The target is an anti-sigma factor antagonist from Pseudomonadota.

Target sequence: MAMQINTSTAGDKAIIRLAGRFDFNDHRTFKMNYEPLLLLATVKTLEIDMEGIEYLDSSALGMMMLLRERSQAVGKTVVLSKPSSTVAQVLDIANFSKLFTITK

Starting nanobody, numbered sequentially along the chain: EVQLVESGGGLVQAGGSLRLSCAASGSIRLTGLSRWYRQAPGKQRELVASIFGGGVTMYVDSVKGRFTISRDNAENTLYLQMNSLKPEDTAVYYCWDVEDLYRATGYWGQGTQVTVSS

The two are predicted to dock like this:
């Protein structure tokens, strides 16, 4: 299933909901959805909701790293939420548990 | 049989530079997640830098701004450019490349020694 992405804001948090297959084909779509959120002065936290993610590749991991760097540059933090056990294993091999707050 | 082979290590004075290479052979293609690690005497192996699919890079704080990870698809080679070297960079440097992201497996090189004298 191709990547589905939706964004919303509530208070000082923006939520980026991802579903399906997040891979190298999605870099433009992902960037176009998160860049406006970085401009919102009221947003302090970007949450990537991974509940619907079925697959990630190494390019997707890189895109999440780039988002983290860009968010830090403007004083915002990135949290990853609700990865499946399979996706959580991929995040662990990428050392994301040392770089991101990851919640159930 | 697939192999990763590091080269370019050596003895260098503090402030100097070295460029490490990691040549991949067999069916390895350096297009996914690749990394450099290092292991100093008496310490555990530690991550130094990563390059992801699509070319995004990551560095540990101690080397940020001094080291650059890159790769060349035509030569099937991963590089680490190390500038402004310090004695604490002395270590055996290992390259690593992902085999299967979901099985958490990868290939290791045998290592190349970098020694930085004061």
């Amino acid at each position: 299933m191709a990547m589905q992405i939706n964004t919303s804001t509530a208070g000082d948090k923006a939520i980026i909901r991802l579903a399906g297959r997040f891979d190298f084909n999605d870099h433009r779509t992902f960037k176009m959805n998160y860049e406006p959120l970085l401009l919102l002065a009221t947003v302090k936290t970007l949450e990537i909701d991974m509940e619907g993610i079925e697959y990630l590749d190494s390019s997707a991991l890189g895109m999440m790293m780039l988002l983290r760097e860009r968010s830090q540059a403007v004083g915002k933090t990135v949290v990853l939420s609700k990865p499946s056990s399979t996706v959580a294993q991929v995040l662990d091999i990428a050392n994301f548990s040392k770089l991101f707050t990851i919640t159930k | 049989e697939v192999q990763l082979v590091e080269s370019g290590g050596g003895l260098v004075q503090a402030g100097g530079s070295l460029r490490l290479s990691c040549a991949a052979s067999g069916s390895i293609r350096l297009t996914g997640l690749s990394r450099w690690y290092r292991q100093a005497p008496g310490k555990q192996r530690e991550l130094v830098a990563s390059i992801f699919g699509g070319g995004v890079t990551m560095y540990v704080d101690s080397v940020k701004g001094r080291f650059t990870i890159s790769r060349d698809n035509a030569e099937n080679t991963l590089y680490l450019q190390m500038n402004s070297l310090k004695p604490e960079d002395t270590a055996v440097y290992y390259c690593w490349d992902v085999e299967d992201l979901y099985r958490a497996t990868g290939y290791w090189g045998q290592g190349t020694q970098v020694t930085v004298s004061s």

Every structure and outcome here is computed, and none has been confirmed by experiment.

## Round 1: Positions 57 and 101

T57R+L101W is predicted to diminish binding, so the starting design remains the incumbent. In CDR3, Leu101 rests against target Asp57, Ser58, Leu61 and Val90; tryptophan keeps these and adds Ile93. In CDR2, arginine loses Thr57's faint contact with target Glu69. The contacts do not clearly explain the decline.

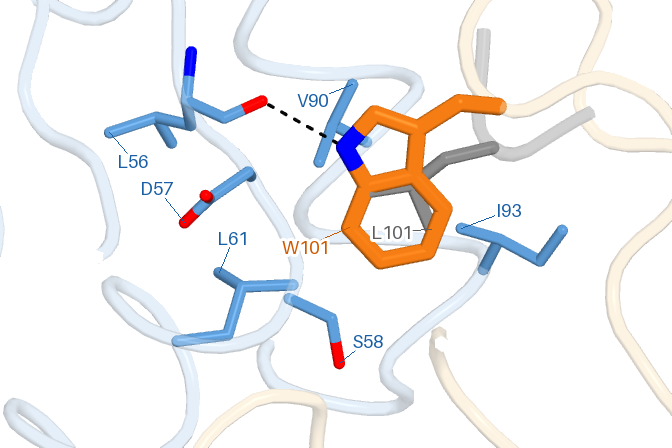
L101W (old side chain gray, new orange) beside target Asp57, Ser58, Leu61, Val90 and Ile93 (blue). Each close-up shows one of several predicted models, with close polar atoms joined by dashes; only those that persist from model to model count as bonds in the text.

## Round 2: Positions 32 and 58

G32A+M58Y is predicted to boost binding and becomes the incumbent. In CDR1, Ala32 takes over from Leu33 in making a backbone hydrogen bond to target Ser58. In CDR2, Tyr58 keeps methionine's contact with target Met65 and also reaches Leu99. The ring may cover this hydrophobic patch better, though either mutation could be responsible.

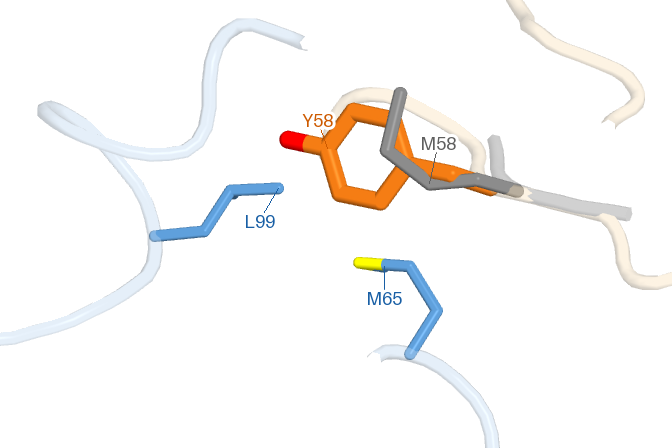
M58Y beside target Met65 and Leu99.

## Round 3: Positions 52, 53 and 96

The prediction for F52Y+G53L+W96F is diminished binding. In CDR2, Phe52 lies against target Leu61, Gly62, Met65 and Phe96, a nonpolar helical surface, and tyrosine loses the last of these. Leu53 keeps glycine's backbone hydrogen bond to target Ser58 and adds packing there and on Ser59. Shrinking the binder's Trp96 removes its contact with target Ile93, which binder Val98 picks up.

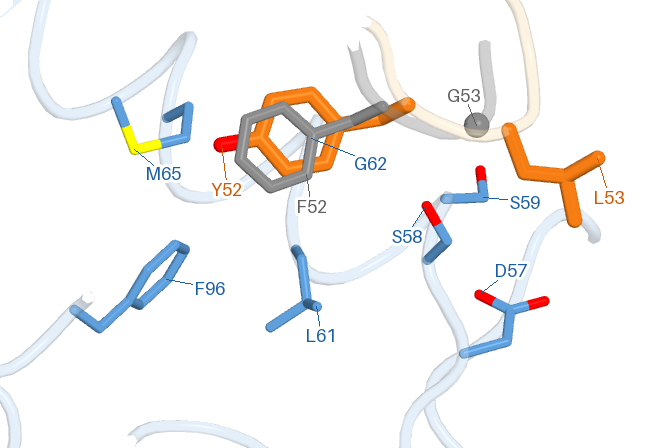
F52Y+G53L near target Ser58, Ser59, Leu61, Gly62, Met65 and Phe96.

## Round 4: Positions 31 and 104

T31I+A104G leaves predicted binding about the same, and the incumbent stays. Binder position 31 makes no lasting contact with either side chain. Removing Ala104's methyl group loosens CDR3's contact with target Ile93, which suggests that this methyl contributes little.

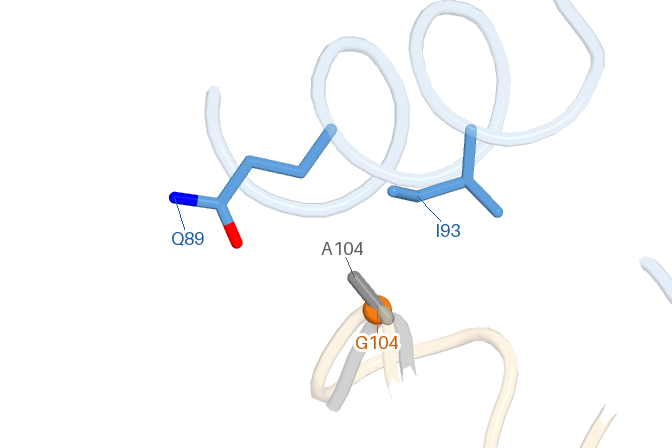
A104G beside target Gln89 and Ile93.

## Round 5: Positions 52 and 102

F52Y+Y102S is predicted to diminish binding. Tyr52 keeps phenylalanine's contacts this time and adds a hydrogen bond to the backbone of target Ala94.

In CDR3, Tyr102 lies against target Tyr55, Thr86 and Val90 and hydrogen-bonds to Gln89 and the Leu56 backbone. Serine only grazes target Gln89 and Val90. Losing that broad footprint plausibly outweighs the new bond.

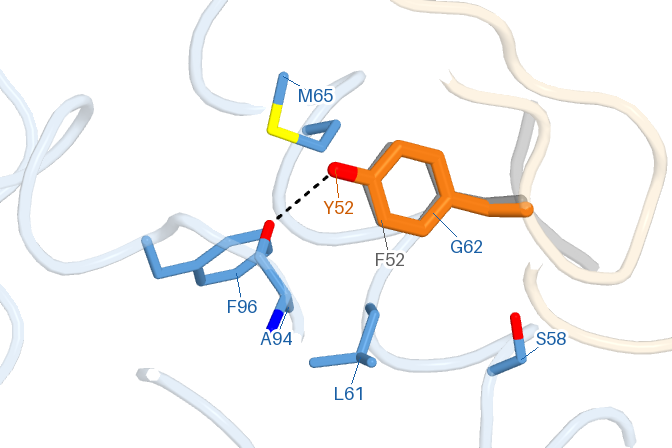
F52Y among target Leu61, Gly62, Met65, Ala94 and Phe96.

## Round 6: Positions 98, 104 and 106

Together, V98I+A104G+G106H are predicted to boost binding, and all three CDR3 mutations carry forward. Ile98, one carbon larger than valine, reaches target Ile93, while Gly104 largely lets go of it. Binder position 106 makes no stable contact before or after. The new hydrophobic contact is a reasonable explanation, although V98I is not tested alone.

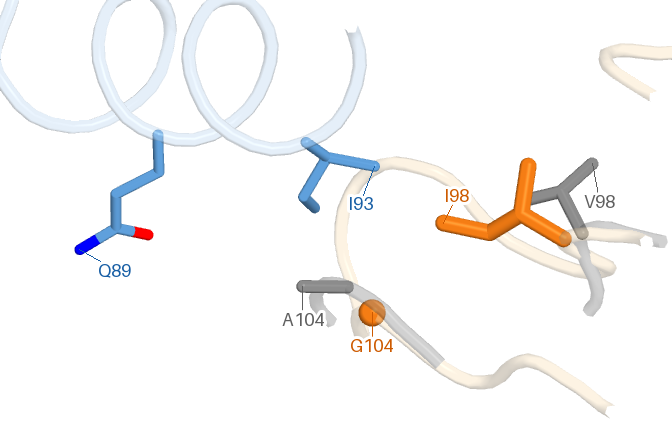
V98I+A104G near target Gln89 and Ile93.

## Round 7: Positions 53 and 58

G53E+Y58M is predicted to diminish binding sharply. Met58 retains tyrosine's contacts with target Met65 and Leu99. Glu53 adds packing on target Ser58 and a backbone hydrogen bond to Ser59, but brings its carboxylate close to that of target Asp57. Repulsion between the negative charges is a likely cost.

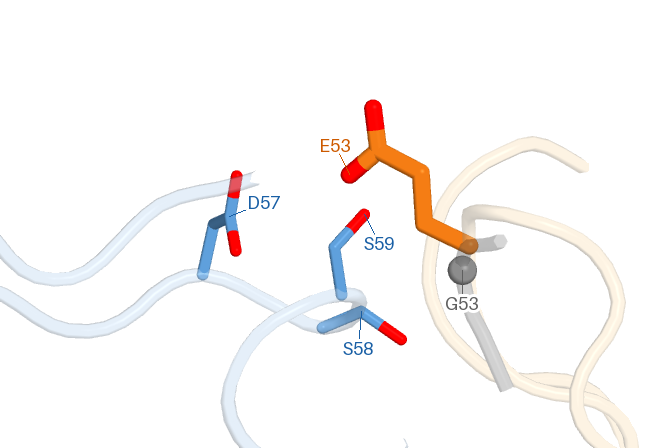
G53E beside target Asp57, Ser58 and Ser59.

## Round 8: Positions 52, 54 and 101

With F52V+G54A+L101S, predicted binding is greatly diminished. The variant cannot be placed reliably on the target, so its contacts are unknown. In the incumbent, Gly54 only brushes target Ser59, whereas Phe52 and Leu101 both pack against target Leu61 and its surroundings. Shrinking both probably removes much of the hydrophobic core of the interface.

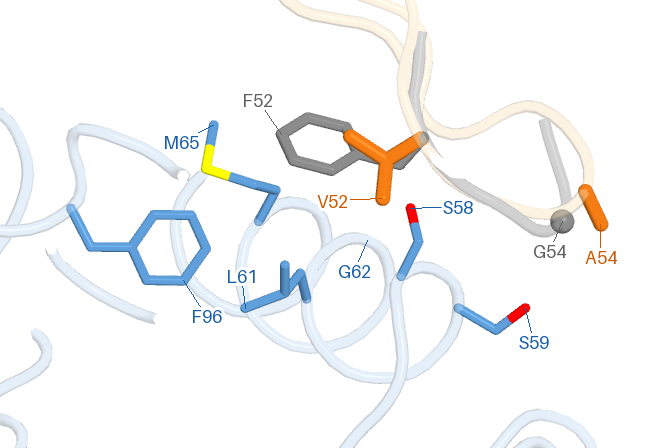
F52V+G54A laid onto the incumbent's pose, near target Ser59, Leu61, Gly62, Met65 and Phe96.

## Round 9: Positions 52 and 102

F52L+Y102Q is predicted to diminish binding severely. Leu52 still meets target Leu61 and Gly62 but misses Met65 and Phe96. Gln102 keeps the target Tyr55 contact and Leu56 hydrogen bond, yet loses Thr86 and Val90. Binder Ile98 and Leu101 also part from target Ile93 and Ser58, respectively. The aromatic rings appear to supply coverage that these replacements cannot.

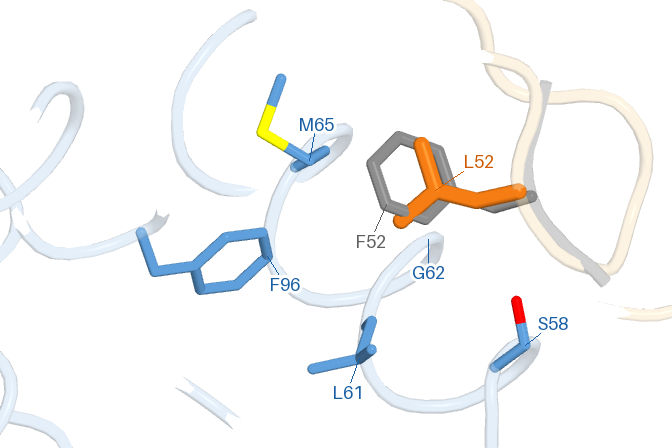
F52L among target Leu61, Gly62, Met65 and Phe96.

## Round 10: Positions 33 and 102

Diminished binding is predicted for L33I+Y102T. Ile33 sits more firmly on target Ala94 than leucine does. Thr102, however, holds none of tyrosine's contacts, and neighboring Leu101 loses target Val90. A short side chain at position 102 may leave this part of CDR3 poorly supported.

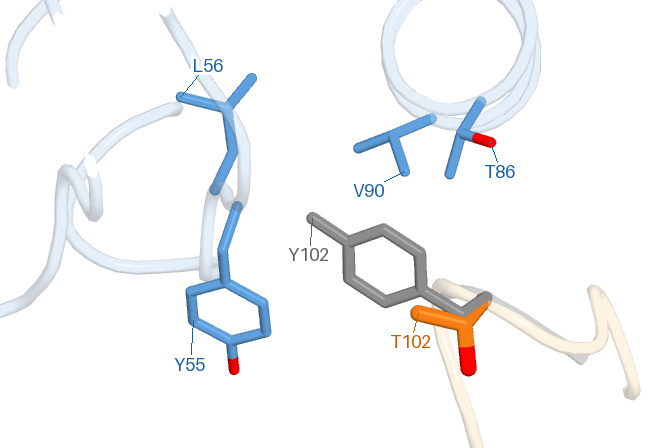
Y102T near target Tyr55, Leu56, Thr86 and Val90.

## Round 11: Positions 102 and 104

Y102T+G104K is predicted to diminish binding. Here Thr102 keeps only the contact with target Tyr55. Lys104 reaches farther than glycine and lies against target Gln89 and Ile93, but this apparently cannot replace tyrosine's packing and hydrogen bond.

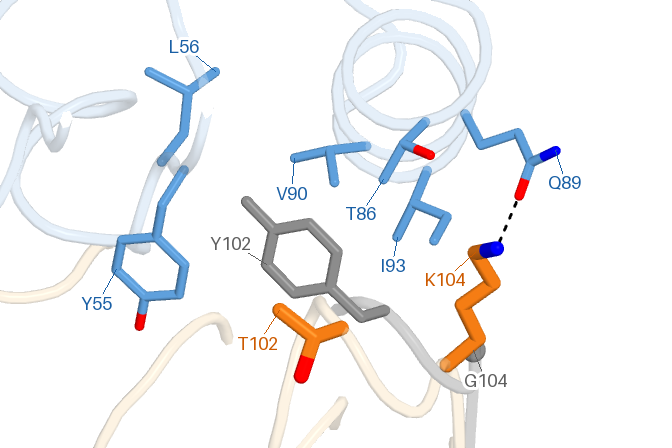
Y102T+G104K near target Tyr55, Leu56, Thr86, Gln89, Val90 and Ile93.

## Round 12: Positions 32 and 58

A32G+Y58R diminishes predicted binding. Restoring Gly32 hands the backbone hydrogen bond with target Ser58 back to binder Leu33. Arg58 keeps target Met65, loses Leu99 and approaches the target's Arg68. A positive charge seems ill suited to a hydrophobic patch bordered by another positive charge.

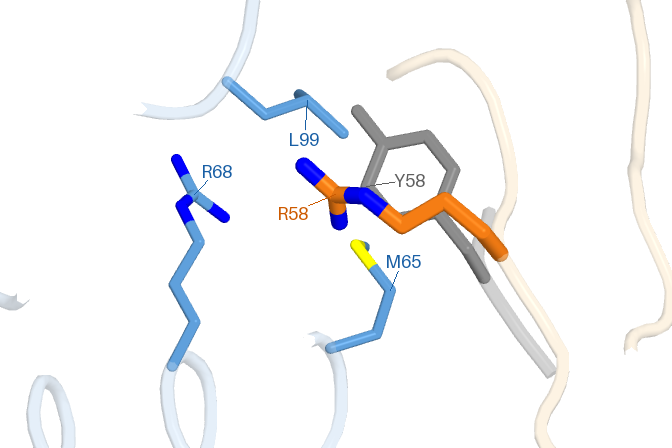
Y58R beside target Met65, Arg68 and Leu99.

## Round 13: Positions 98 and 101

I98F+L101V is predicted to diminish binding greatly. Phe98 touches target Val90 as well as Ile93, while the shorter Val101 gives up target Asp57, Ser58 and Leu61.

Elsewhere, binder Arg35 and Tyr102 lose hydrogen bonds to the target backbone at Ile93 and Leu56, and Tyr58 leaves target Leu99. New contacts from binder Leu33, Gly53 and His106 do not compensate. Redistributing bulk within CDR3 may shift how the nanobody sits.

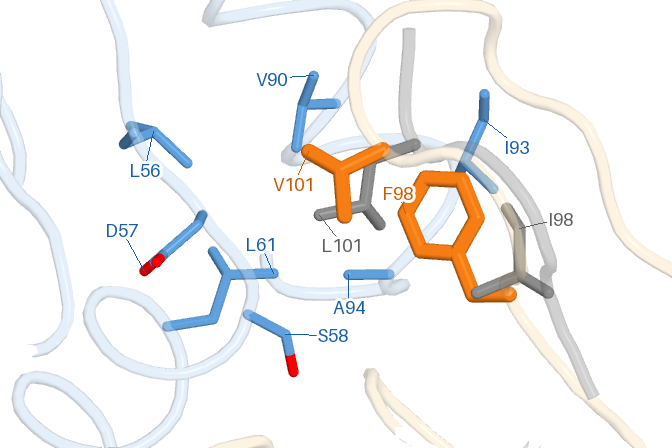
I98F+L101V among target Asp57, Ser58, Leu61, Val90 and Ile93.

## Round 14: Positions 53, 58 and 102

For G53E+Y58F+Y102F, the prediction is strongly diminished binding. Both phenylalanines preserve the tyrosines' packing, and binder Arg35 and Trp96 gain contacts. However, Phe102 has no hydroxyl to bond with the backbone of target Leu56, and Glu53 again approaches target Asp57. The missing bond and the repulsion may both contribute.

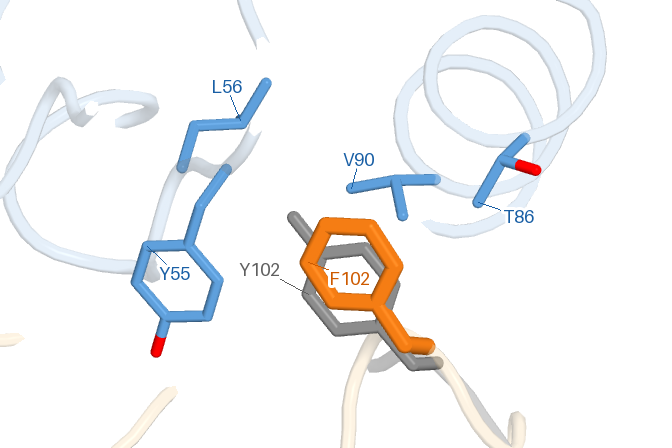
Y102F beside target Tyr55, Leu56, Thr86 and Val90.

## Round 15: Positions 56, 58 and 105

V56G+Y58M+T105I is predicted to diminish binding steeply. Removing Val56's side chain ends its contact with target Gly62, and Met58 holds target Met65 without Leu99. Binder position 105 stays out of the interface. Glycine leaves a helix surface exposed, so the loss may partly reflect removing the valine that covers it.

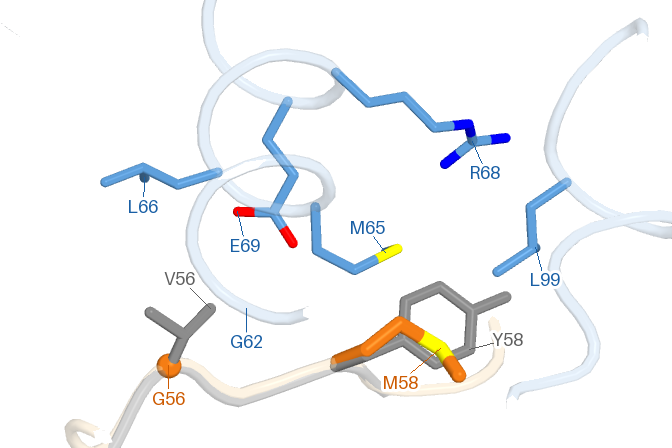
V56G+Y58M near target Gly62, Met65 and Leu99.

## Round 16: Positions 52 and 53

Predicted binding is far weaker with F52N+G53P. No dependable arrangement of the complex emerges, so any explanation is tentative. Asparagine puts a polar amide in place of Phe52's nonpolar ring. Proline restricts the backbone and lacks an amide hydrogen, which could disrupt the bond Gly53 makes to target Ser58.

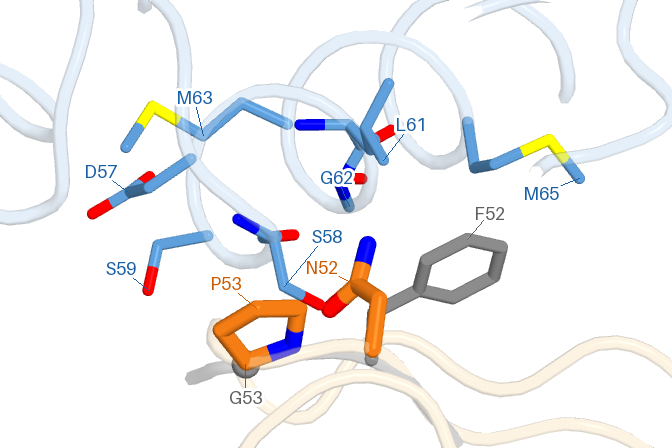
F52N+G53P laid onto the incumbent's pose, near target Ser58, Leu61, Gly62 and Met65.

## Round 17: Positions 30 and 35

L30F+R35K is predicted to boost binding, and both CDR1 mutations are kept. Position 30 makes no persistent contact either way. Arg35 hydrogen-bonds to the backbone of target Ile93 and Ala94; lysine keeps the first bond and trades the second for one to Asn95.

Binder Leu33 and Trp96 now meet target Ile93, and framework Leu47 meets target Asn95. The slimmer lysine may let these surfaces settle together, though an indirect effect of Phe30 remains possible.

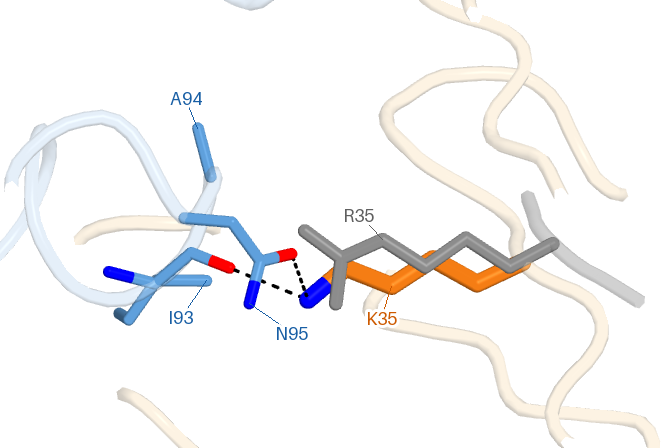
R35K beside target Ile93, Ala94 and Asn95.

## The resulting design

The best design carries L30F+G32A+R35K+M58Y+V98I+A104G+G106H. Its interface is modelled with confidence, and it is predicted to bind far better than the starting nanobody.

Final sequence: EVQLVESGGGLVQAGGSLRLSCAASGSIRFTALSKWYRQAPGKQRELVASIFGGGVTYYVDSVKGRFTISRDNAENTLYLQMNSLKPEDTAVYYCWDIEDLYRGTHYWGQGTQVTVSS

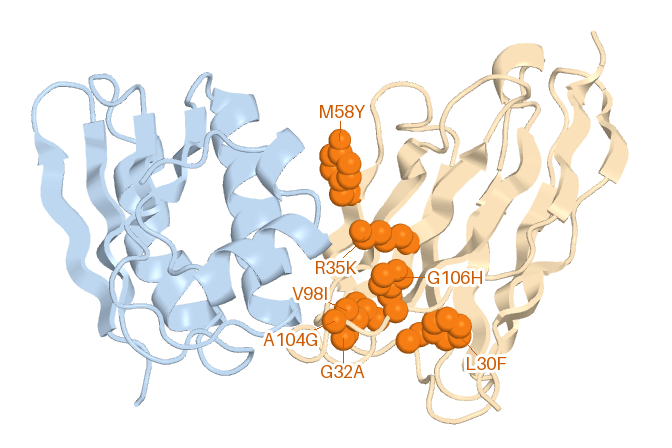
The final complex, with the target pale blue, the binder pale orange and side chains that differ from the start as orange spheres.

## What this target wants

The predictions favor hydrophobic coverage of the target's helices, edged with hydrogen bonds. The binder's Phe52 and Leu101 gather around target Leu61, and Tyr102 supplies both a ring for packing and a hydroxyl for the backbone of target Leu56. Every variant replacing one of these three fares worse, though always with other mutations present.

Around this core, the favored binder has Val56 over target Gly62, Tyr58 across target Met65 and Leu99, and Ile98 against target Ile93. Lys35 bonds to target Ile93 and Asn95, while the small Ala32 and Gly53 hold target Ser58 through their backbones.

The predictions argue against shrinking the core side chains or making them more polar. They also disfavor a negative charge at binder position 53, near target Asp57, and a positive one at binder position 58, near target Arg68.